Biochemist: The target is guanylate kinase from an Omnitrophica bacterium: MGVSSSNIIASRKKGRVFVISAPSGCGKTTLTNSISSSLGIVRSISFTTRPARPGEVDGKDYYFVSKEDFKKLIRKKGMLEWACVFGNYYGTPGGFVERQIKKGKDVLLVIDVQGAMQIKKSGYDAALIFLLPPSLSALRERLGKRNQDSKGDIINRMKKSKDEMSYVRKYDYVVVNDKMDKALCQIESIITAERCRVR

The starting binder is a nanobody, numbered sequentially: QVQLQESGGGVVGPGGSLRLACAFSGRTSDIYKVAWFRQTPGEERDFVAAIYWSDGGTSYGDFVEGRFTITRDNAKNTVNLQMNFLKPEDTADYYCAARTIDDSGFVSLYWGQGTQVTVSS

In silico complex, binder last:
Amino acid sequence: MGVSSSNIIASRKKGRVFVISAPSGCGKTTLTNSISSSLGIVRSISFTTRPARPGEVDGKDYYFVSKEDFKKLIRKKGMLEWACVFGNYYGTPGGFVERQIKKGKDVLLVIDVQGAMQIKKSGYDAALIFLLPPSLSALRERLGKRNQDSKGDIINRMKKSKDEMSYVRKYDYVVVNDKMDKALCQIESIITAERCRVR
Amino acid sequence: QVQLQESGGGVVGPGGSLRLACAFSGRTSDIYKVAWFRQTPGEERDFVAAIYWSDGGTSYGDFVEGRFTITRDNAKNTVNLQMNFLKPEDTADYYCAARTIDDSGFVSLYWGQGTQVTVSS
Repeated sequence: MGVSSSNIIASRKKGRVFVISAPSGCGKTTLTNSISSSLGIVRSISFTTRPARPGEVDGKDYYFVSKEDFKKLIRKKGMLEWACVFGNYYGTPGGFVERQIKKGKDVLLVIDVQGAMQIKKSGYDAALIFLLPPSLSALRERLGKRNQDSKGDIINRMKKSKDEMSYVRKYDYVVVNDKMDKALCQIESIITAERCRVR
Repeated sequence: QVQLQESGGGVVGPGGSLRLACAFSGRTSDIYKVAWFRQTPGEERDFVAAIYWSDGGTSYGDFVEGRFTITRDNAKNTVNLQMNFLKPEDTADYYCAARTIDDSGFVSLYWGQGTQVTVSS
């Protein structure tokens, strides 16, 4: 009688996409970096046309590309989703995501609401998570601490953030990022539960 | 696959100049960015300079402070790093690296073997 581990492995389902979106200043970067290290979920590194900030590492935080190369990738359909945010482009490498999913690996996308809606409309098997600040005043305070931002820039960022938060009902889950430990626990619980889901 | 070979390292006195070259071979059509890094023993590689293949845009590490210039020579299929006003702190192994993007958006990274720069008093 030949029940083997090969038969069990061959019946394994494809991996899933997990999408996290958050308004600017919500603490998205710190929180999502912890998710990537604790669950073994594979994080997709996005392309961006914005310049690297101090401390950012090409190939770890983003692939920093020129606008010309970004537009070339759009024309060649090399991206799963892309968006323009404050004049800078961001996009997800499609080939990487497809390869990981075919291997049975879950992939984390940390992307703008524009890109998340592209994933949702595509019919992709994805779980969408929205991070919220604990209040609008907390968000405004956080945005006000940036050294380079003028009061006009803060107002524009708040407008963008309010617009982004209007998309919450289009997402599968909401997590309020008040205390990082609790928010992280909620995100990890969502990922764990989704991995158990009958599909 | 892309292969990289550095040259031009050596010993120079403080305030001197060196010109490093990185020669590319193999499948170079997918290259979108070339960069120089440097490394001292026991430390991670530190970013020096980068040049974008398509538009020639450049960027530099903060410590460069206008002393180094990265250029591309398409005819020779090389990228050069002109280093002026060298300081003892610039002593390191210098590596070139190429990033490529294929049509599916898959990114690969290729390294050269490095060239030693020593700035001695």

Structural biologist: The structures and effects here are all computed predictions, and none has been tested by experiment.

Biochemist: Is this binder improved by mutating Asp55 to Gly, Gly105 to Asp and Val107 to Ala?

Structural biologist: It appears not; predicted binding worsens greatly, with no reliable pose. In CDR3, Val107 rests against the target's Phe47 and Tyr63, while Gly105 skims Phe47, Leu73, Gly78 and Pro93. Shrinking one and charging the other plausibly spoils a hydrophobic patch. Asp55, in CDR2, only grazes the target. The starting design remains our template.

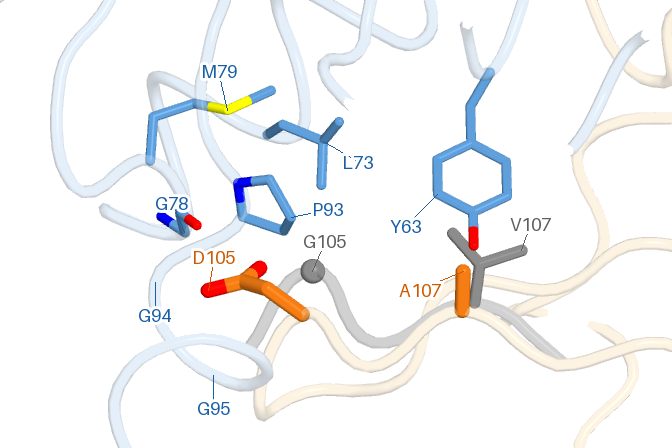
Gly105 to Asp and Val107 to Ala near the target's Tyr63, Leu73 and Pro93, with old side chains gray, new ones orange and target residues blue. Throughout, dashed lines are the polar contacts of just the one model drawn; the text goes by what most predictions agree on, which may be fewer bonds.

Biochemist: What is your best estimate for Tyr32 to Trp with Asp103 to Leu: stronger, weaker or unchanged binding?

Structural biologist: Much weaker, by this estimate, and the mutant cannot be placed with confidence. Tyr32, in CDR1, lies against the target's Val65, where tryptophan may be too bulky. Asp103 forms a salt bridge with the target's Lys76, which leucine cannot do. Either could be responsible.

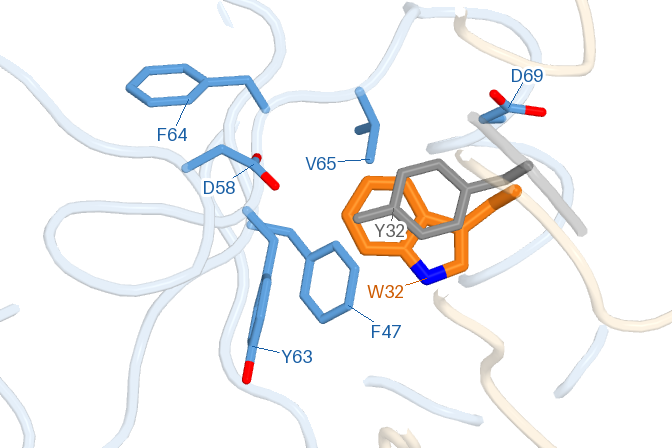
Tyr32 to Trp, with the target's Phe64, Val65 and Asp69.

Biochemist: Verdict on Tyr52 to Arg and Phe106 to Tyr?

Structural biologist: Beneficial, as predicted binding goes, so this becomes the template. Phe106 contacts only the target's Arg99, whereas tyrosine also covers Gly95 and Phe96. The binder's Ser104 adds a backbone hydrogen bond to the target's Gly94. Arg52 merely brushes the target's Ser66, giving up tyrosine's packing on Phe64, Val65 and Ser66, and both position 52 and the binder's Lys33 lose hydrogen bonds to the Phe64 backbone. A closer CDR3 fit may outweigh those losses.

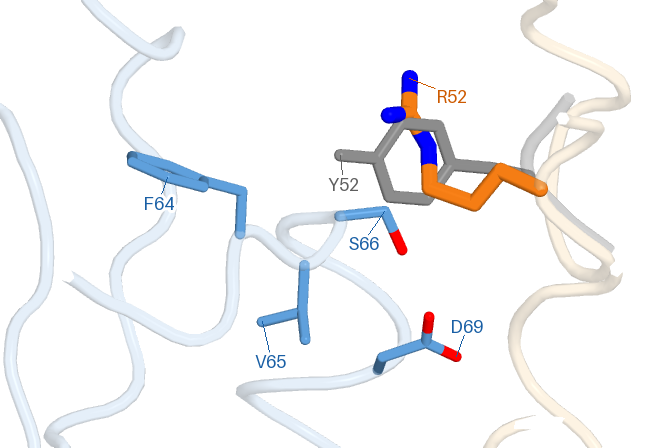
Tyr52 to Arg, with the target's Phe64, Val65, Ser66 and Asp69.

Biochemist: How would Asp103 to Trp, Gly105 to Ala and Val107 to Trp change the interaction?

Structural biologist: They would weaken it sharply in the model, leaving no dependable pose. The salt bridge to the target's Lys76 is again removed, and tryptophan may not fit where valine meets the target's Phe47 and Tyr63. The small change at 105 cannot be judged in that company.

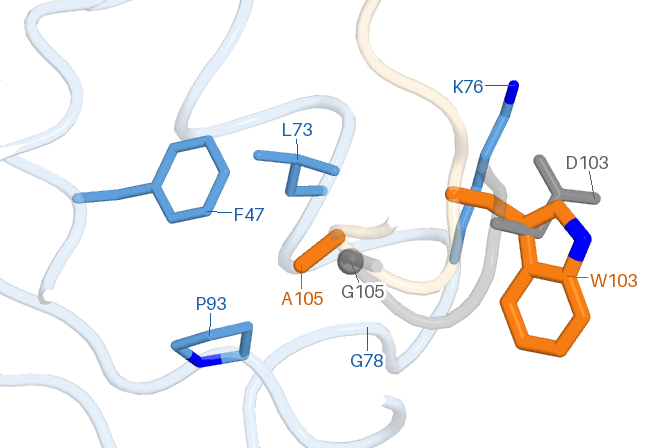
Asp103 to Trp and Gly105 to Ala, with the target's Phe47, Leu73, Lys76 and Pro93.

Biochemist: Is the template improved by Ser54 to Thr, Ser104 to Thr and Gly105 to Ala?

Structural biologist: It appears so from the prediction, and all three carry forward. Alanine's methyl group packs against the target's Phe47, Leu73, Gly78 and Pro93, which glycine only skimmed, suggesting it fills a small hollow. Thr104 keeps the backbone bonds to the target's Gly94 and Gly95. Thr54 drops a hydrogen bond to the target's Ser66 but keeps one to Asp69 and now packs there too. The binder's Tyr32 also gains contact with Asp69 and a bond to the Ser66 backbone.

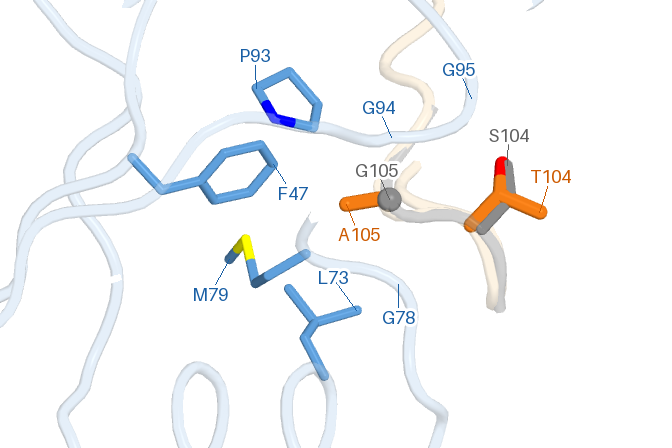
Gly105 to Ala and Ser104 to Thr, with the target's Phe47, Leu73, Pro93, Gly94 and Gly95.

Biochemist: Would you estimate that Gly57 to Ser with Leu109 to Glu strengthens, weakens or preserves binding?

Structural biologist: Strengthens, by this estimate, giving a new template. Neither position, in CDR2 and CDR3 respectively, touches the target steadily before or after, so direct contacts don't explain it. The effect may be indirect: the binder's Tyr32 gains a hydrogen bond to the target's Asp69, and the binder's Arg99 settles against the target's Tyr63.

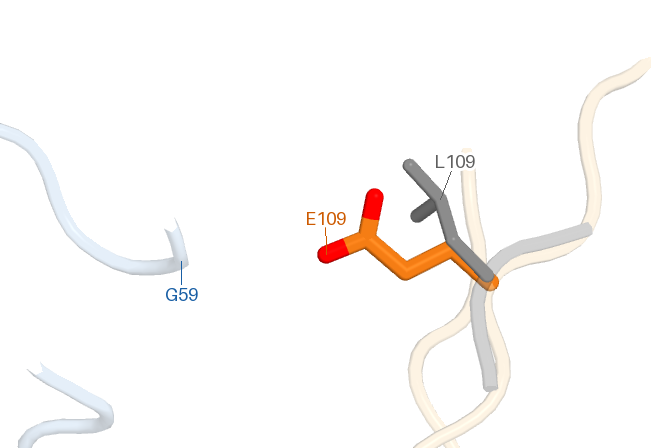
Leu109 to Glu, with the target's Gly59.

Biochemist: Your verdict on Arg52 to Ser, Arg99 to Tyr and Glu109 to Tyr?

Structural biologist: Strongly detrimental in the prediction. Tyr99 hardly reaches the target's Asp58, so arginine's salt bridge there goes, along with its packing on Tyr63. That is my main suspect. Ser52 has no lasting contact, and Tyr109 only grazes the target's Gly59 and Tyr63. The binder's Tyr32 also loses its hold on Ser66 and Asp69.

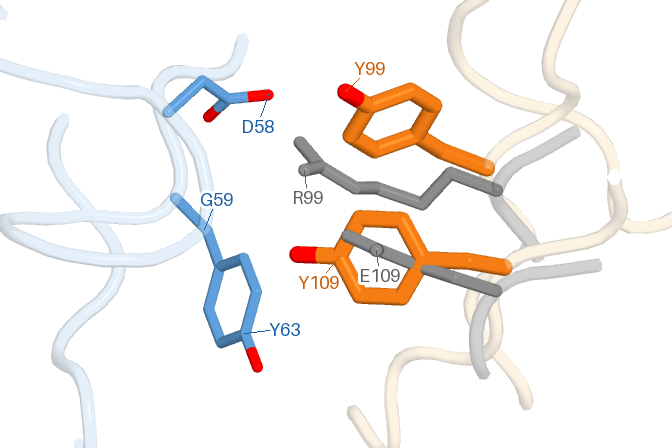
Arg99 to Tyr and Glu109 to Tyr, with the target's Asp58, Gly59 and Tyr63.

Biochemist: What would Tyr32 to Asn and Ala105 to Ser do to the interaction?

Structural biologist: They would weaken it, the model suggests. Asn32 still hydrogen-bonds to the target's Asp69, but loses the ring's packing on Val65 and Asp69 and the bond to the Ser66 backbone. Ser105 keeps alanine's contacts and adds a bond to the target's Gly78 backbone. The lost ring seems the likelier cost, though a hydroxyl among hydrophobic neighbors may contribute.

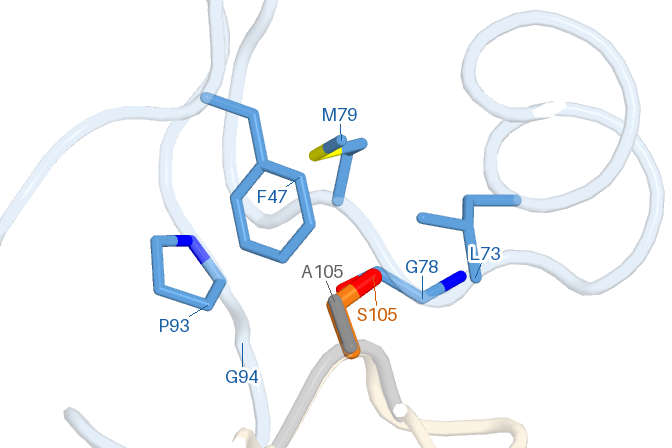
Ala105 to Ser, with the target's Phe47, Leu73, Gly78 and Pro93.

Biochemist: Is the binder improved by Thr104 to Ser and Tyr106 to Glu?

Structural biologist: It appears not; predicted binding worsens. Ser104 makes the same backbone bonds as threonine. Glu106 forms a salt bridge with the target's Arg99, but the binder's Asp102 loses its own bridge to that residue, and the contact with the target's Phe96 disappears. The mutant seems to exchange one bridge for another while sacrificing aromatic packing.

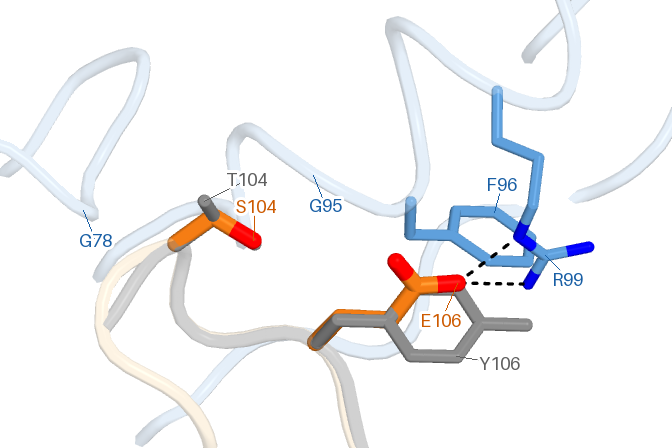
Tyr106 to Glu and Thr104 to Ser, with the target's Gly95, Phe96 and Arg99.

Biochemist: Your best estimate for Lys33 to Thr, Asp103 to Phe and Tyr106 to Phe?

Structural biologist: Far weaker binding, by this estimate. Two salt bridges vanish, from Lys33 to the target's Asp58 and from Asp103 to its Lys76, and the replacements make only glancing contact. Phe106 keeps the target's Phe96 and Arg99 but loses Gly95, and the binder's Tyr32 lets go of Ser66 and Asp69. The missing charge pairs probably matter most.

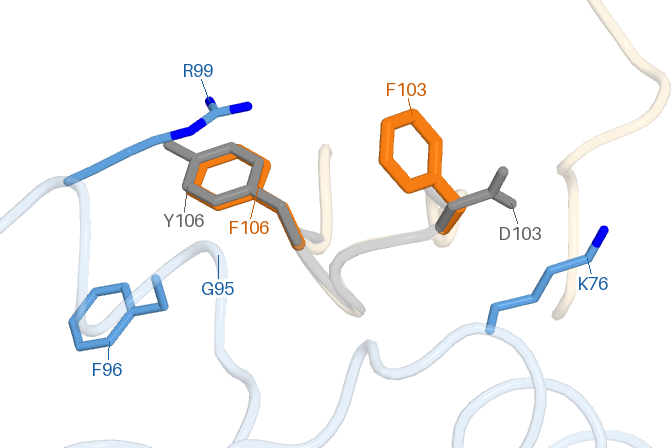
Tyr106 to Phe and Asp103 to Phe, with the target's Lys76, Gly95, Phe96 and Arg99.

Biochemist: Verdict on Thr54 to Ser and Ser57 to Gly?

Structural biologist: Detrimental, according to the model. Both restore starting residues. Ser54 regains its hydrogen bond to the target's Ser66 but stops packing on Asp69, while position 57 still makes no steady contact. The binder's Tyr32 loses its bonds to Ser66 and Asp69, so one or both template residues may help position it.

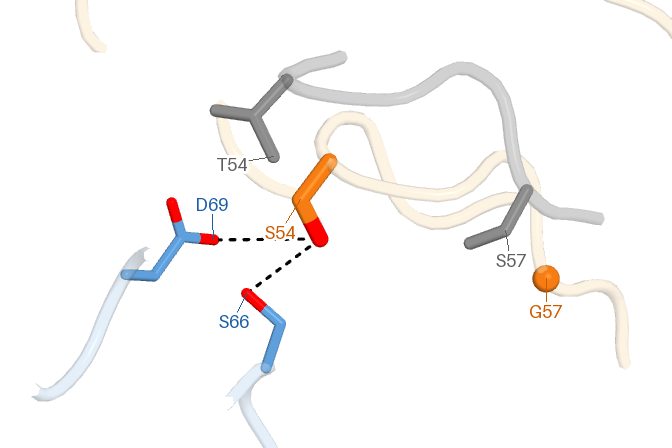
Thr54 to Ser and Ser57 to Gly, with the target's Ser66 and Asp69.

Biochemist: How would Arg52 to Phe and Tyr106 to Trp change the interaction?

Structural biologist: They would weaken it greatly, by prediction. Trp106 touches the same target residues as tyrosine, and Phe52 gains packing on the target's Phe64 and Val65. However, the binder's Tyr32 again loses Ser66 and Asp69. A ring at 52 might displace it, but the contacts don't readily explain so large a drop.

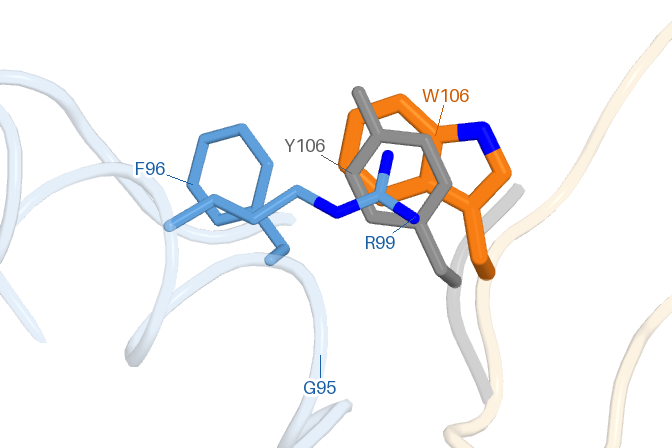
Tyr106 to Trp, with the target's Gly95, Phe96 and Arg99.

Biochemist: Do Tyr32 to Thr and Arg52 to Tyr improve the binder?

Structural biologist: Apparently not; modelled binding worsens. Thr32 keeps none of tyrosine's contacts, presumably being too short. Tyr52 hydrogen-bonds to the target's Asp58, but that seems insufficient compensation, and the binder's Arg99 also comes off the target's Tyr63.

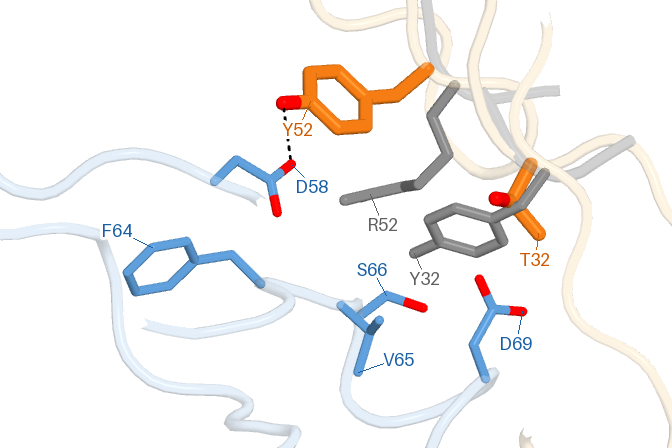
Tyr32 to Thr and Arg52 to Tyr, with the target's Asp58, Val65, Ser66 and Asp69.

Biochemist: How do you estimate binding responds to Arg99 to Lys, Ala105 to Leu and Tyr106 to Val?

Structural biologist: It weakens severely, by this estimate, and no credible pose emerges. Lysine keeps the charge but lacks arginine's flat guanidinium group for engaging the target's Asp58 and Tyr63. Leucine may overfill the hollow beside the target's Phe47 and Leu73, and valine probably cannot span Gly95, Phe96 and Arg99. Their effects cannot be separated.

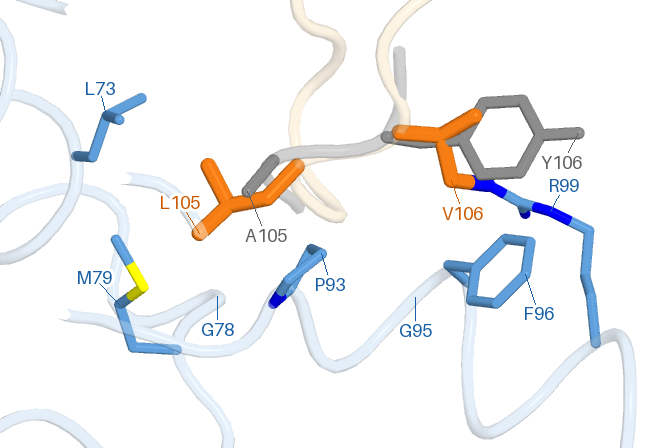
Ala105 to Leu and Tyr106 to Val, with the target's Leu73, Pro93, Phe96 and Arg99.

Biochemist: And the verdict on Thr54 to Leu with Asp102 to Ser?

Structural biologist: Predicted to be very detrimental. Leu54 cannot hydrogen-bond to the target's Asp69 and only brushes it, while Ser102 forfeits the salt bridge to the target's Arg99. The binder's Tyr32 loses Ser66 and Asp69 too. New hydrogen bonds, from Arg52 to the target's Phe64 backbone and from Tyr106 to its Arg99, apparently don't compensate.

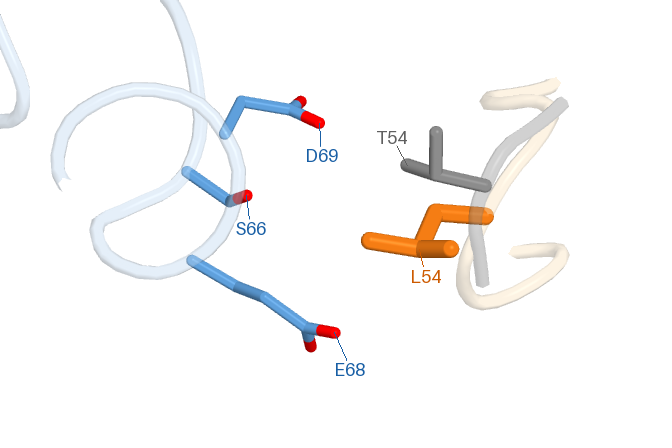
Thr54 to Leu, with the target's Ser66, Glu68 and Asp69.

Biochemist: Which design is best overall?

Structural biologist: The template carrying Arg52, Thr54, Ser57, Thr104, Ala105, Tyr106 and Glu109. It is predicted to bind far better than the start, with a confidently modelled interface: QVQLQESGGGVVGPGGSLRLACAFSGRTSDIYKVAWFRQTPGEERDFVAAIRWTDGSTSYGDFVEGRFTITRDNAKNTVNLQMNFLKPEDTADYYCAARTIDDTAYVSEYWGQGTQVTVSS

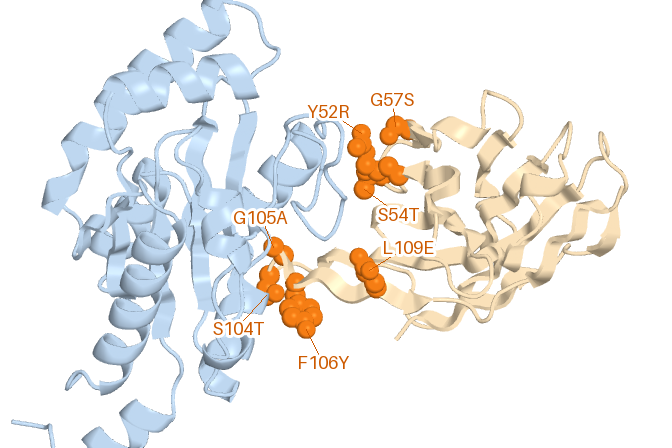
The final complex, with the target pale blue, the binder pale orange and side chains that differ from the start as orange spheres.

Biochemist: So what does this target want from a binder?

Structural biologist: The predictions favor a close-fitting CDR3 flanked by charge pairs. The binder's Ile101, Ala105 and Val107 cover the hydrophobic patch around the target's Phe47, with a small side chain suiting 105. Tyr106 lies across the target's Gly95, Phe96 and Arg99, and position 104 bonds through its backbone. The binder's Lys33 and Arg99 supply positive charges for the target's Asp58, while Asp102 and Asp103 answer the target's Arg99 and Lys76. Around the target's Asp69, the favored pair is Tyr32 and Thr54, each offering both packing and hydrogen bonding.

Since mutations came in groups, these are inferences, but the predictions argue against removing those charges, shortening the binder's Tyr32, putting bulk or charge at 105, or resizing Val107. An added contact is a poor trade if it costs a salt bridge or Tyr32's grip on the target.